Q: What is the target?

A: It is an ArsR family transcriptional regulator from Actinomycetes, or possibly one domain of it. The binder is a helical minibinder of 92 residues.

Q: These are the starting sequences.

Target: MARSAVTRTSQGGEPAQPPSAPARPLRDQYVQVMKALADPVRLDMLRLIGSGDEYACTALETELPVGKSTISYHVKILNHAGLLSVQRRGRNFFYTVHKDVLDFYAPGILERLALALDSE

Binder: EISIRDLEEEFDDFLENNDGDENEDVVMFIMNVIWYLADKGPEGADEEEIEEMIKDIEELLKDSDGFSDDTKSILKMLLRYLKQLLEEIRSQ

Where do they meet?

A: The target site includes a helical surface bearing K68, S72, V75, K76 and N79, strands bearing V86, Q87, R88, F93 and Y95, and a loop bearing R91. Binder helix 2 lies across the helical surface and strands, while helix 3 faces R88 and R91. All structures and binding effects here are model predictions, and experiments might show otherwise.

Q: Each mutant alters the binder and is compared with the template, the best design so far. What does D56T do?

A: The modelled interaction gets much weaker. In helix 3, D56 rests against the target's R91 and forms a salt bridge with it. Threonine has no charge to offer, which may be the cost, but the mutant has no reliable placement to inspect.

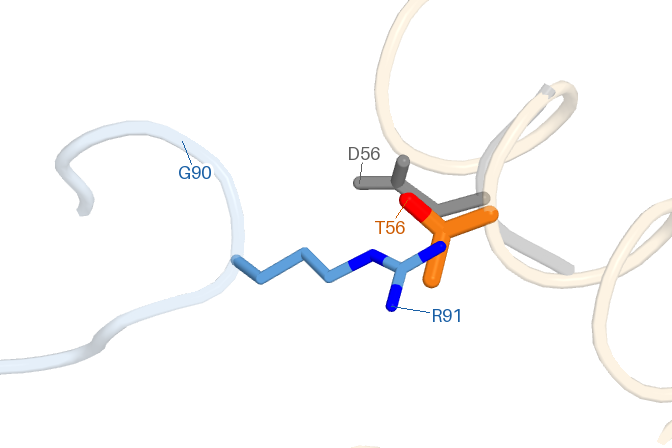
D56T overlaid on the template's pose near G90 and R91, with the old side chain gray, the new one orange and target residues blue. These views use one predicted model apiece and draw its polar contacts as dashes; the text goes by what most predictions agree on, which may be fewer bonds.

Q: What about M31D+N32Q?

A: It comes out far ahead in the prediction and becomes the template. Both positions are in helix 2. M31 only lies against the target's S72, whereas D31 hydrogen-bonds to it and forms a salt bridge with K76, replacing the one from binder D12. Q32 keeps the asparagine's contact with target F93 and hydrogen bond to Y95, but leaves C57. Nearby, binder D25 pairs with K68, and binder E24 no longer sits near the like-charged E61. Better charge matching plausibly helps, though neither mutation can be credited alone.

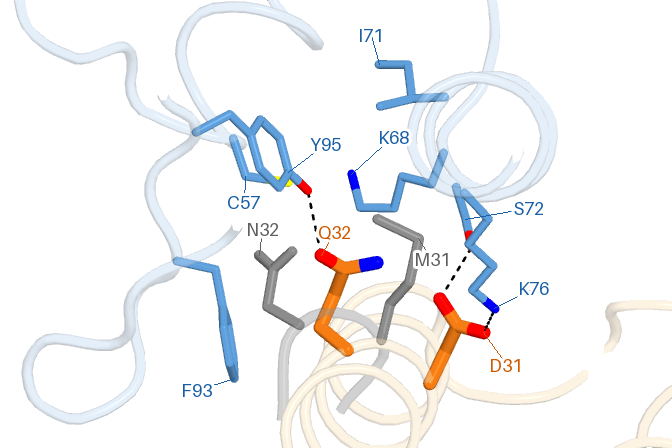
M31D+N32Q with target residues including S72, K76, F93 and Y95.

Q: And F29Y?

A: The modelled interaction gets stronger, so Y29 joins the template. Both rings lie against the target's R91 and F93 from helix 2. The added hydroxyl may suit the polar surroundings of an arginine, but the unchanged contacts do not explain the gain.

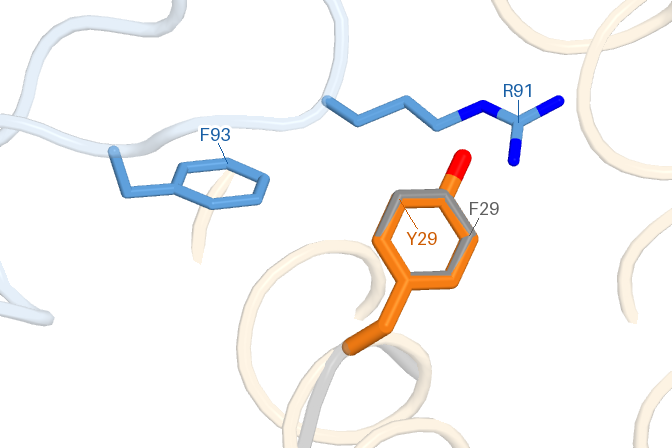
F29Y beside the target's R91 and F93.

Q: How does D39L+D56S fare?

A: It falls far behind in the prediction, with no dependable pose. D39, in helix 2, hydrogen-bonds to the target's N79 and touches V86. Leucine cannot make that bond, and serine at 56 removes the charge facing R91. Either loss could matter.

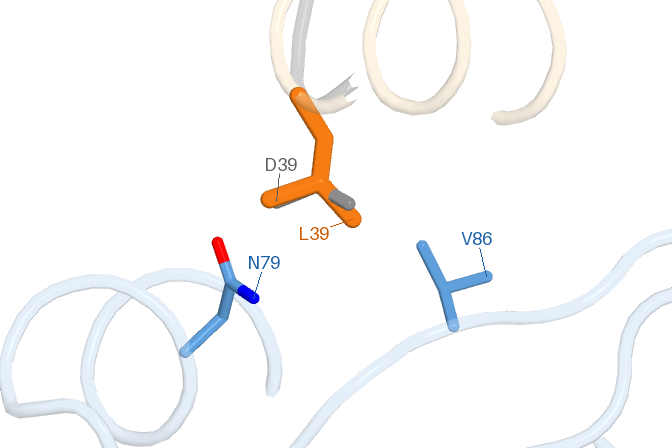
D39L overlaid on the template's pose near target N79 and V86.

Q: What happens with Y36N+K40I?

A: The modelled interaction is much weaker, and the binder's position becomes uncertain. Y36, in helix 2, spreads over the target's V86, Q87, R88 and F93, while K40 only grazes V86. Losing the broad ring is the likelier cause, although the mutations are not separated.

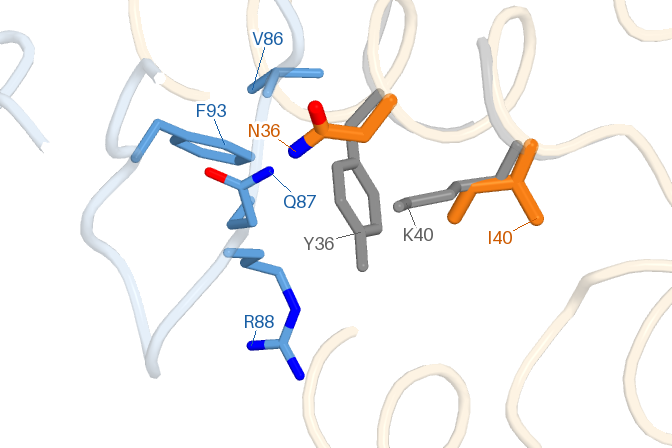
Y36N+K40I overlaid on the template's pose by target V86, Q87, R88 and F93.

Q: What does E52D change?

A: The prediction stays about level, and the template stands. E52, in helix 3, forms a salt bridge with the target's R88, which the shorter aspartate hardly reaches. That bridge seems dispensable, perhaps because binder E49 also pairs with R88.

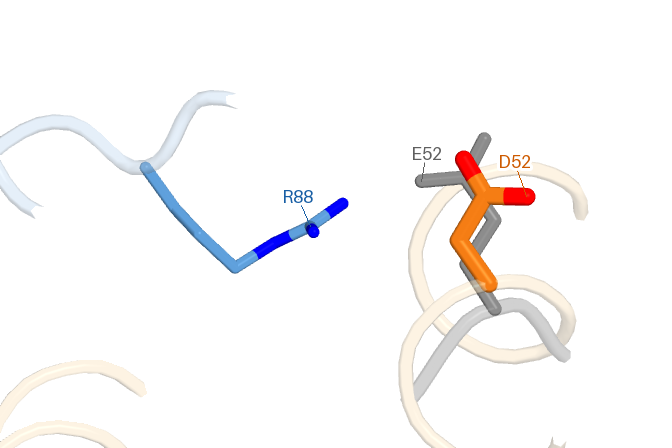
E52D next to the target's R88.

Q: And W35L?

A: This mutant comes out behind in the prediction. From helix 2, W35 covers the target's V75, K76, N79, V86 and Y95. Leucine retains only N79 and V86, and binder Q32 loses its hydrogen bond to Y95. The smaller side chain probably leaves this patch underfilled.

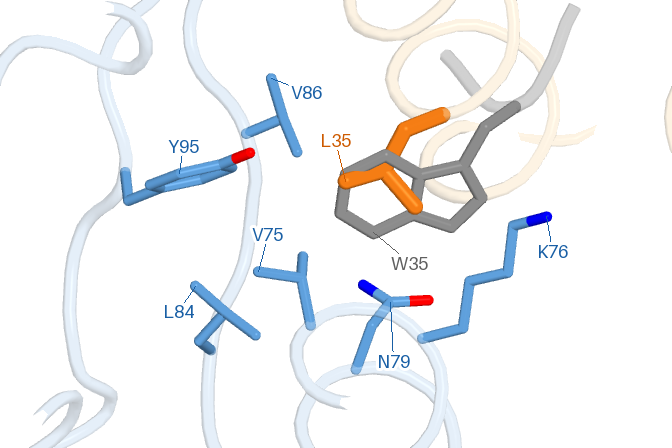
W35L with target residues including V75, K76, N79, V86 and Y95.

Q: How about Y36F?

A: The modelled interaction gets weaker. Phenylalanine still lies on the target's Q87, R88 and F93 but loses V86. Since this mutation only removes the hydroxyl, that group seems to add useful reach or help seat the ring.

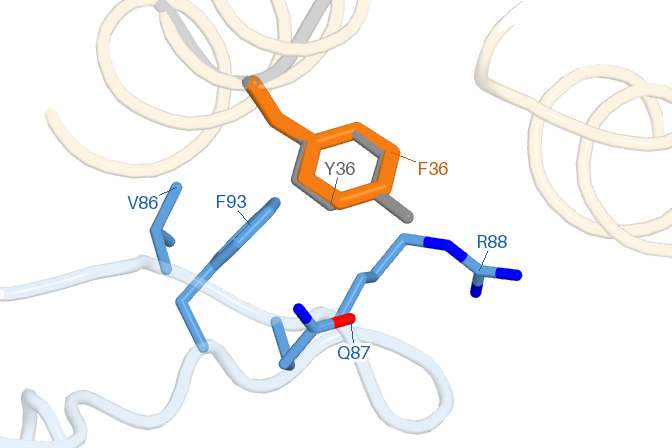
Y36F against the target's V86, Q87, R88 and F93.

Q: What comes of M53W?

A: It lands far behind in the prediction, without a trustworthy pose. M53, in helix 3, leans on the target's R88. A flexible methionine can fit along an arginine, where a bulky, rigid tryptophan may find no room.

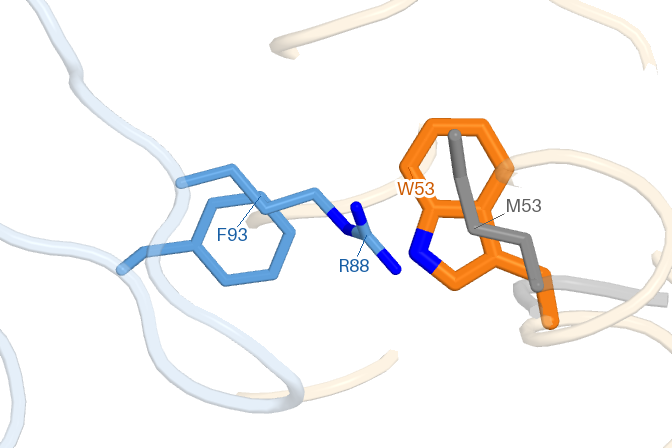
M53W near the target's R88 and F93.

Q: What about W35I?

A: The modelled interaction weakens sharply. Isoleucine keeps the target's V75, K76, N79 and V86 but loses Y95, as does the hydrogen bond from binder Q32. The contacts do not explain why it fares worse than leucine, though its branching near the backbone is less favorable in a helix. Both results suggest a need for the large ring.

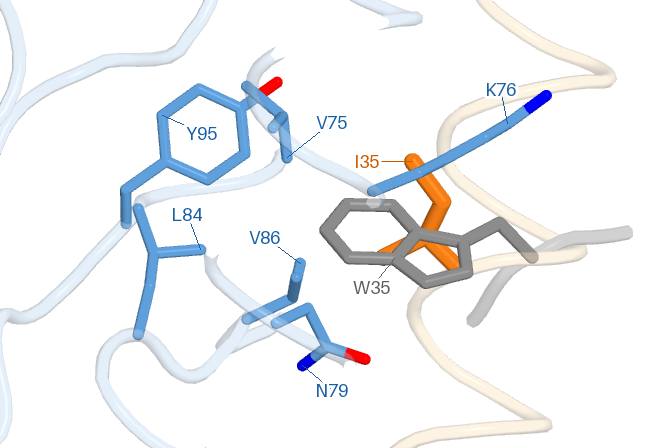
W35I with target residues including V75, K76, N79, V86 and Y95.

Q: And E52Y+E59D?

A: The pair comes out far behind in the prediction, and no reliable pose emerges. In helix 3, E52 forms a salt bridge with the target's R88, and E59 with R91. Given the tolerance of E52D, tyrosine's bulk, the lost charge or the shorter reach at 59 seems likelier to blame than the R88 bridge alone.

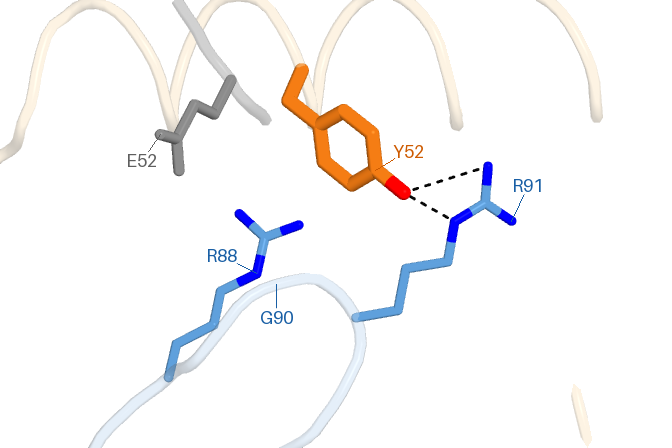
E52Y near the target's R88, G90 and R91.

Q: What does Y29W do?

A: The modelled interaction is essentially unchanged, so the template keeps Y29. Tryptophan trades packing on the target's R91 and F93 for a hydrogen bond to the R91 backbone, while binder D25 comes near the like-charged E61. These gains and losses may cancel.

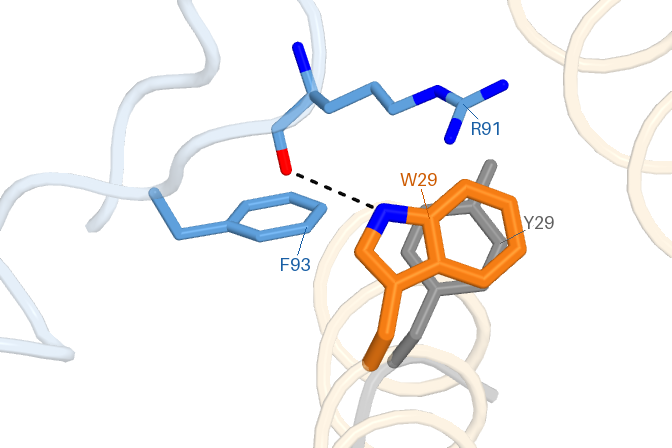
Y29W beside the target's R91 and F93.

Q: How does E49R turn out?

A: Much weaker is the verdict on the modelled interaction, and the pose is uncertain. E49, in helix 3, lies along the target's R88 and pairs with its charge. Arginine would put positive against positive, so repulsion is a reasonable inference.

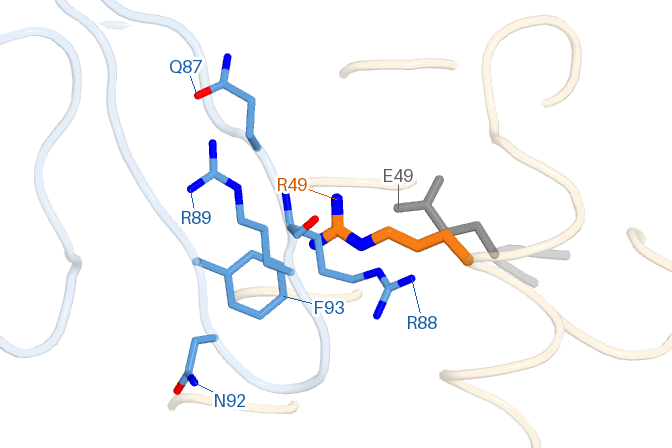
E49R overlaid on the template's pose near target residues including Q87, R88 and R89.

Q: What about E24D+W35L?

A: It comes out behind in the prediction, much like W35L alone. E24, in helix 2, touches the target's K68, whereas aspartate makes no lasting contact. Leucine again reaches only N79 and V86. Losing the tryptophan could account for the result, and E24D offers no evident rescue.

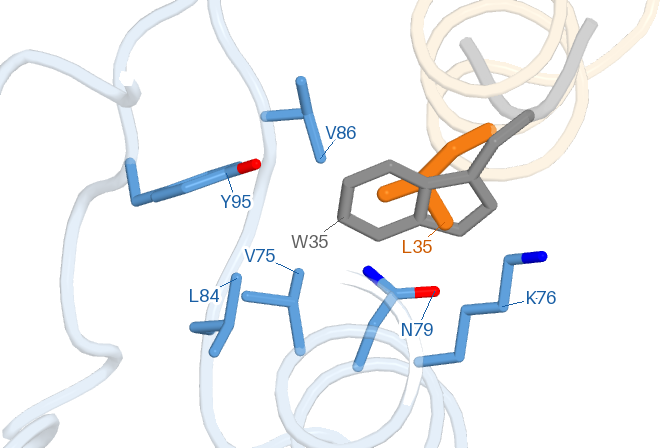
W35L from E24D+W35L, with target residues including V75, N79, V86 and Y95.

Q: And D31K?

A: The modelled interaction gets far weaker, leaving no credible pose. Lysine replaces the acid that engages the target's S72 and K76, and probably repels K76. This supports a preference for negative charge here, without showing how much of the earlier joint gain belongs to D31.

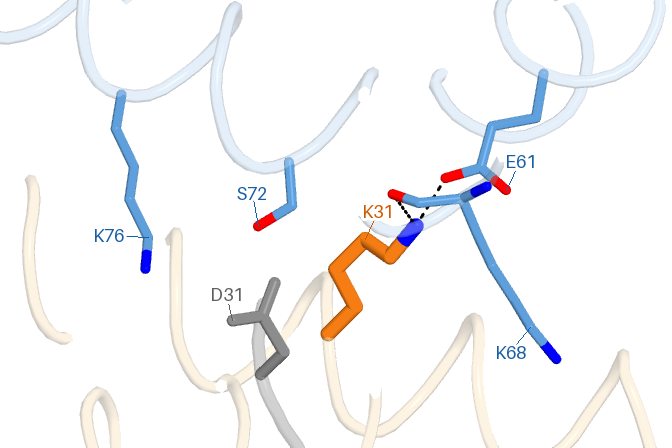
D31K near the target's E61, K68, S72 and K76.

Q: What does V33A do?

A: It comes out ahead in the prediction and becomes the template. V33, in helix 2, presses on the target's F93, which alanine only brushes. Binder L60 now meets R91, while D56 still touches R91 but loses its salt bridge. Alanine favors helices and may let the surfaces settle differently, though the contacts alone do not establish why it helps.

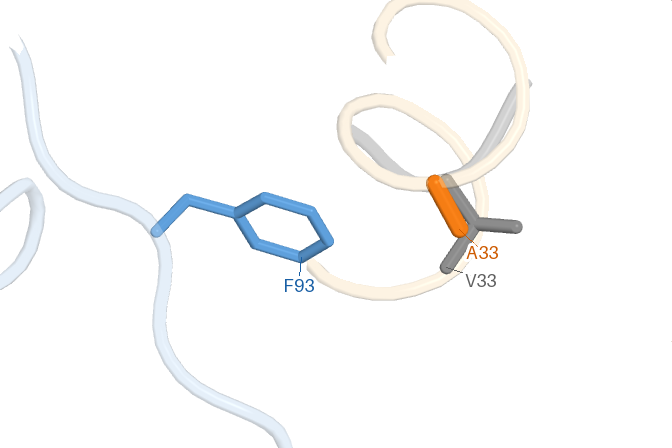
V33A beside the target's F93.

Q: Which design is best overall?

A: The one carrying F29Y+M31D+N32Q+V33A. It is far ahead of the start in the prediction, with a confidently modelled interface.

Its sequence is: EISIRDLEEEFDDFLENNDGDENEDVVMYIDQAIWYLADKGPEGADEEEIEEMIKDIEELLKDSDGFSDDTKSILKMLLRYLKQLLEEIRSQ

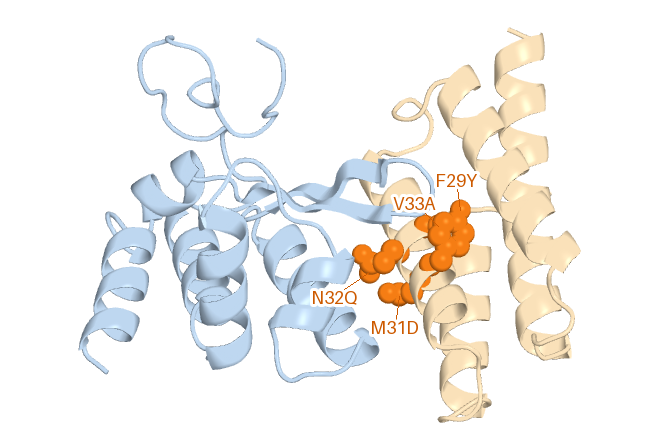
The final complex, with the target pale blue, the binder pale orange and side chains that differ from the start as orange spheres.

Q: What does this target want from a binder?

A: The predictions favor large aromatics in helix 2: tryptophan at 35 over the target's V75, V86 and Y95, tyrosine at 36 across the strands, and tyrosine or tryptophan at 29 by R91. They prefer alanine to valine at 33, and favor D31 together with Q32, facing target K76 and Y95 respectively.

Around these, the favored design sets acids against the target's basic residues: D25 by K68, E49 and E52 by R88, and D56 and E59 by R91. Position 52 tolerates aspartate, and the salt bridge from 56 is not always needed. The predictions argue against positive charge at 31 or 49, smaller side chains at 35 or 36, tryptophan at 53 and threonine at 56.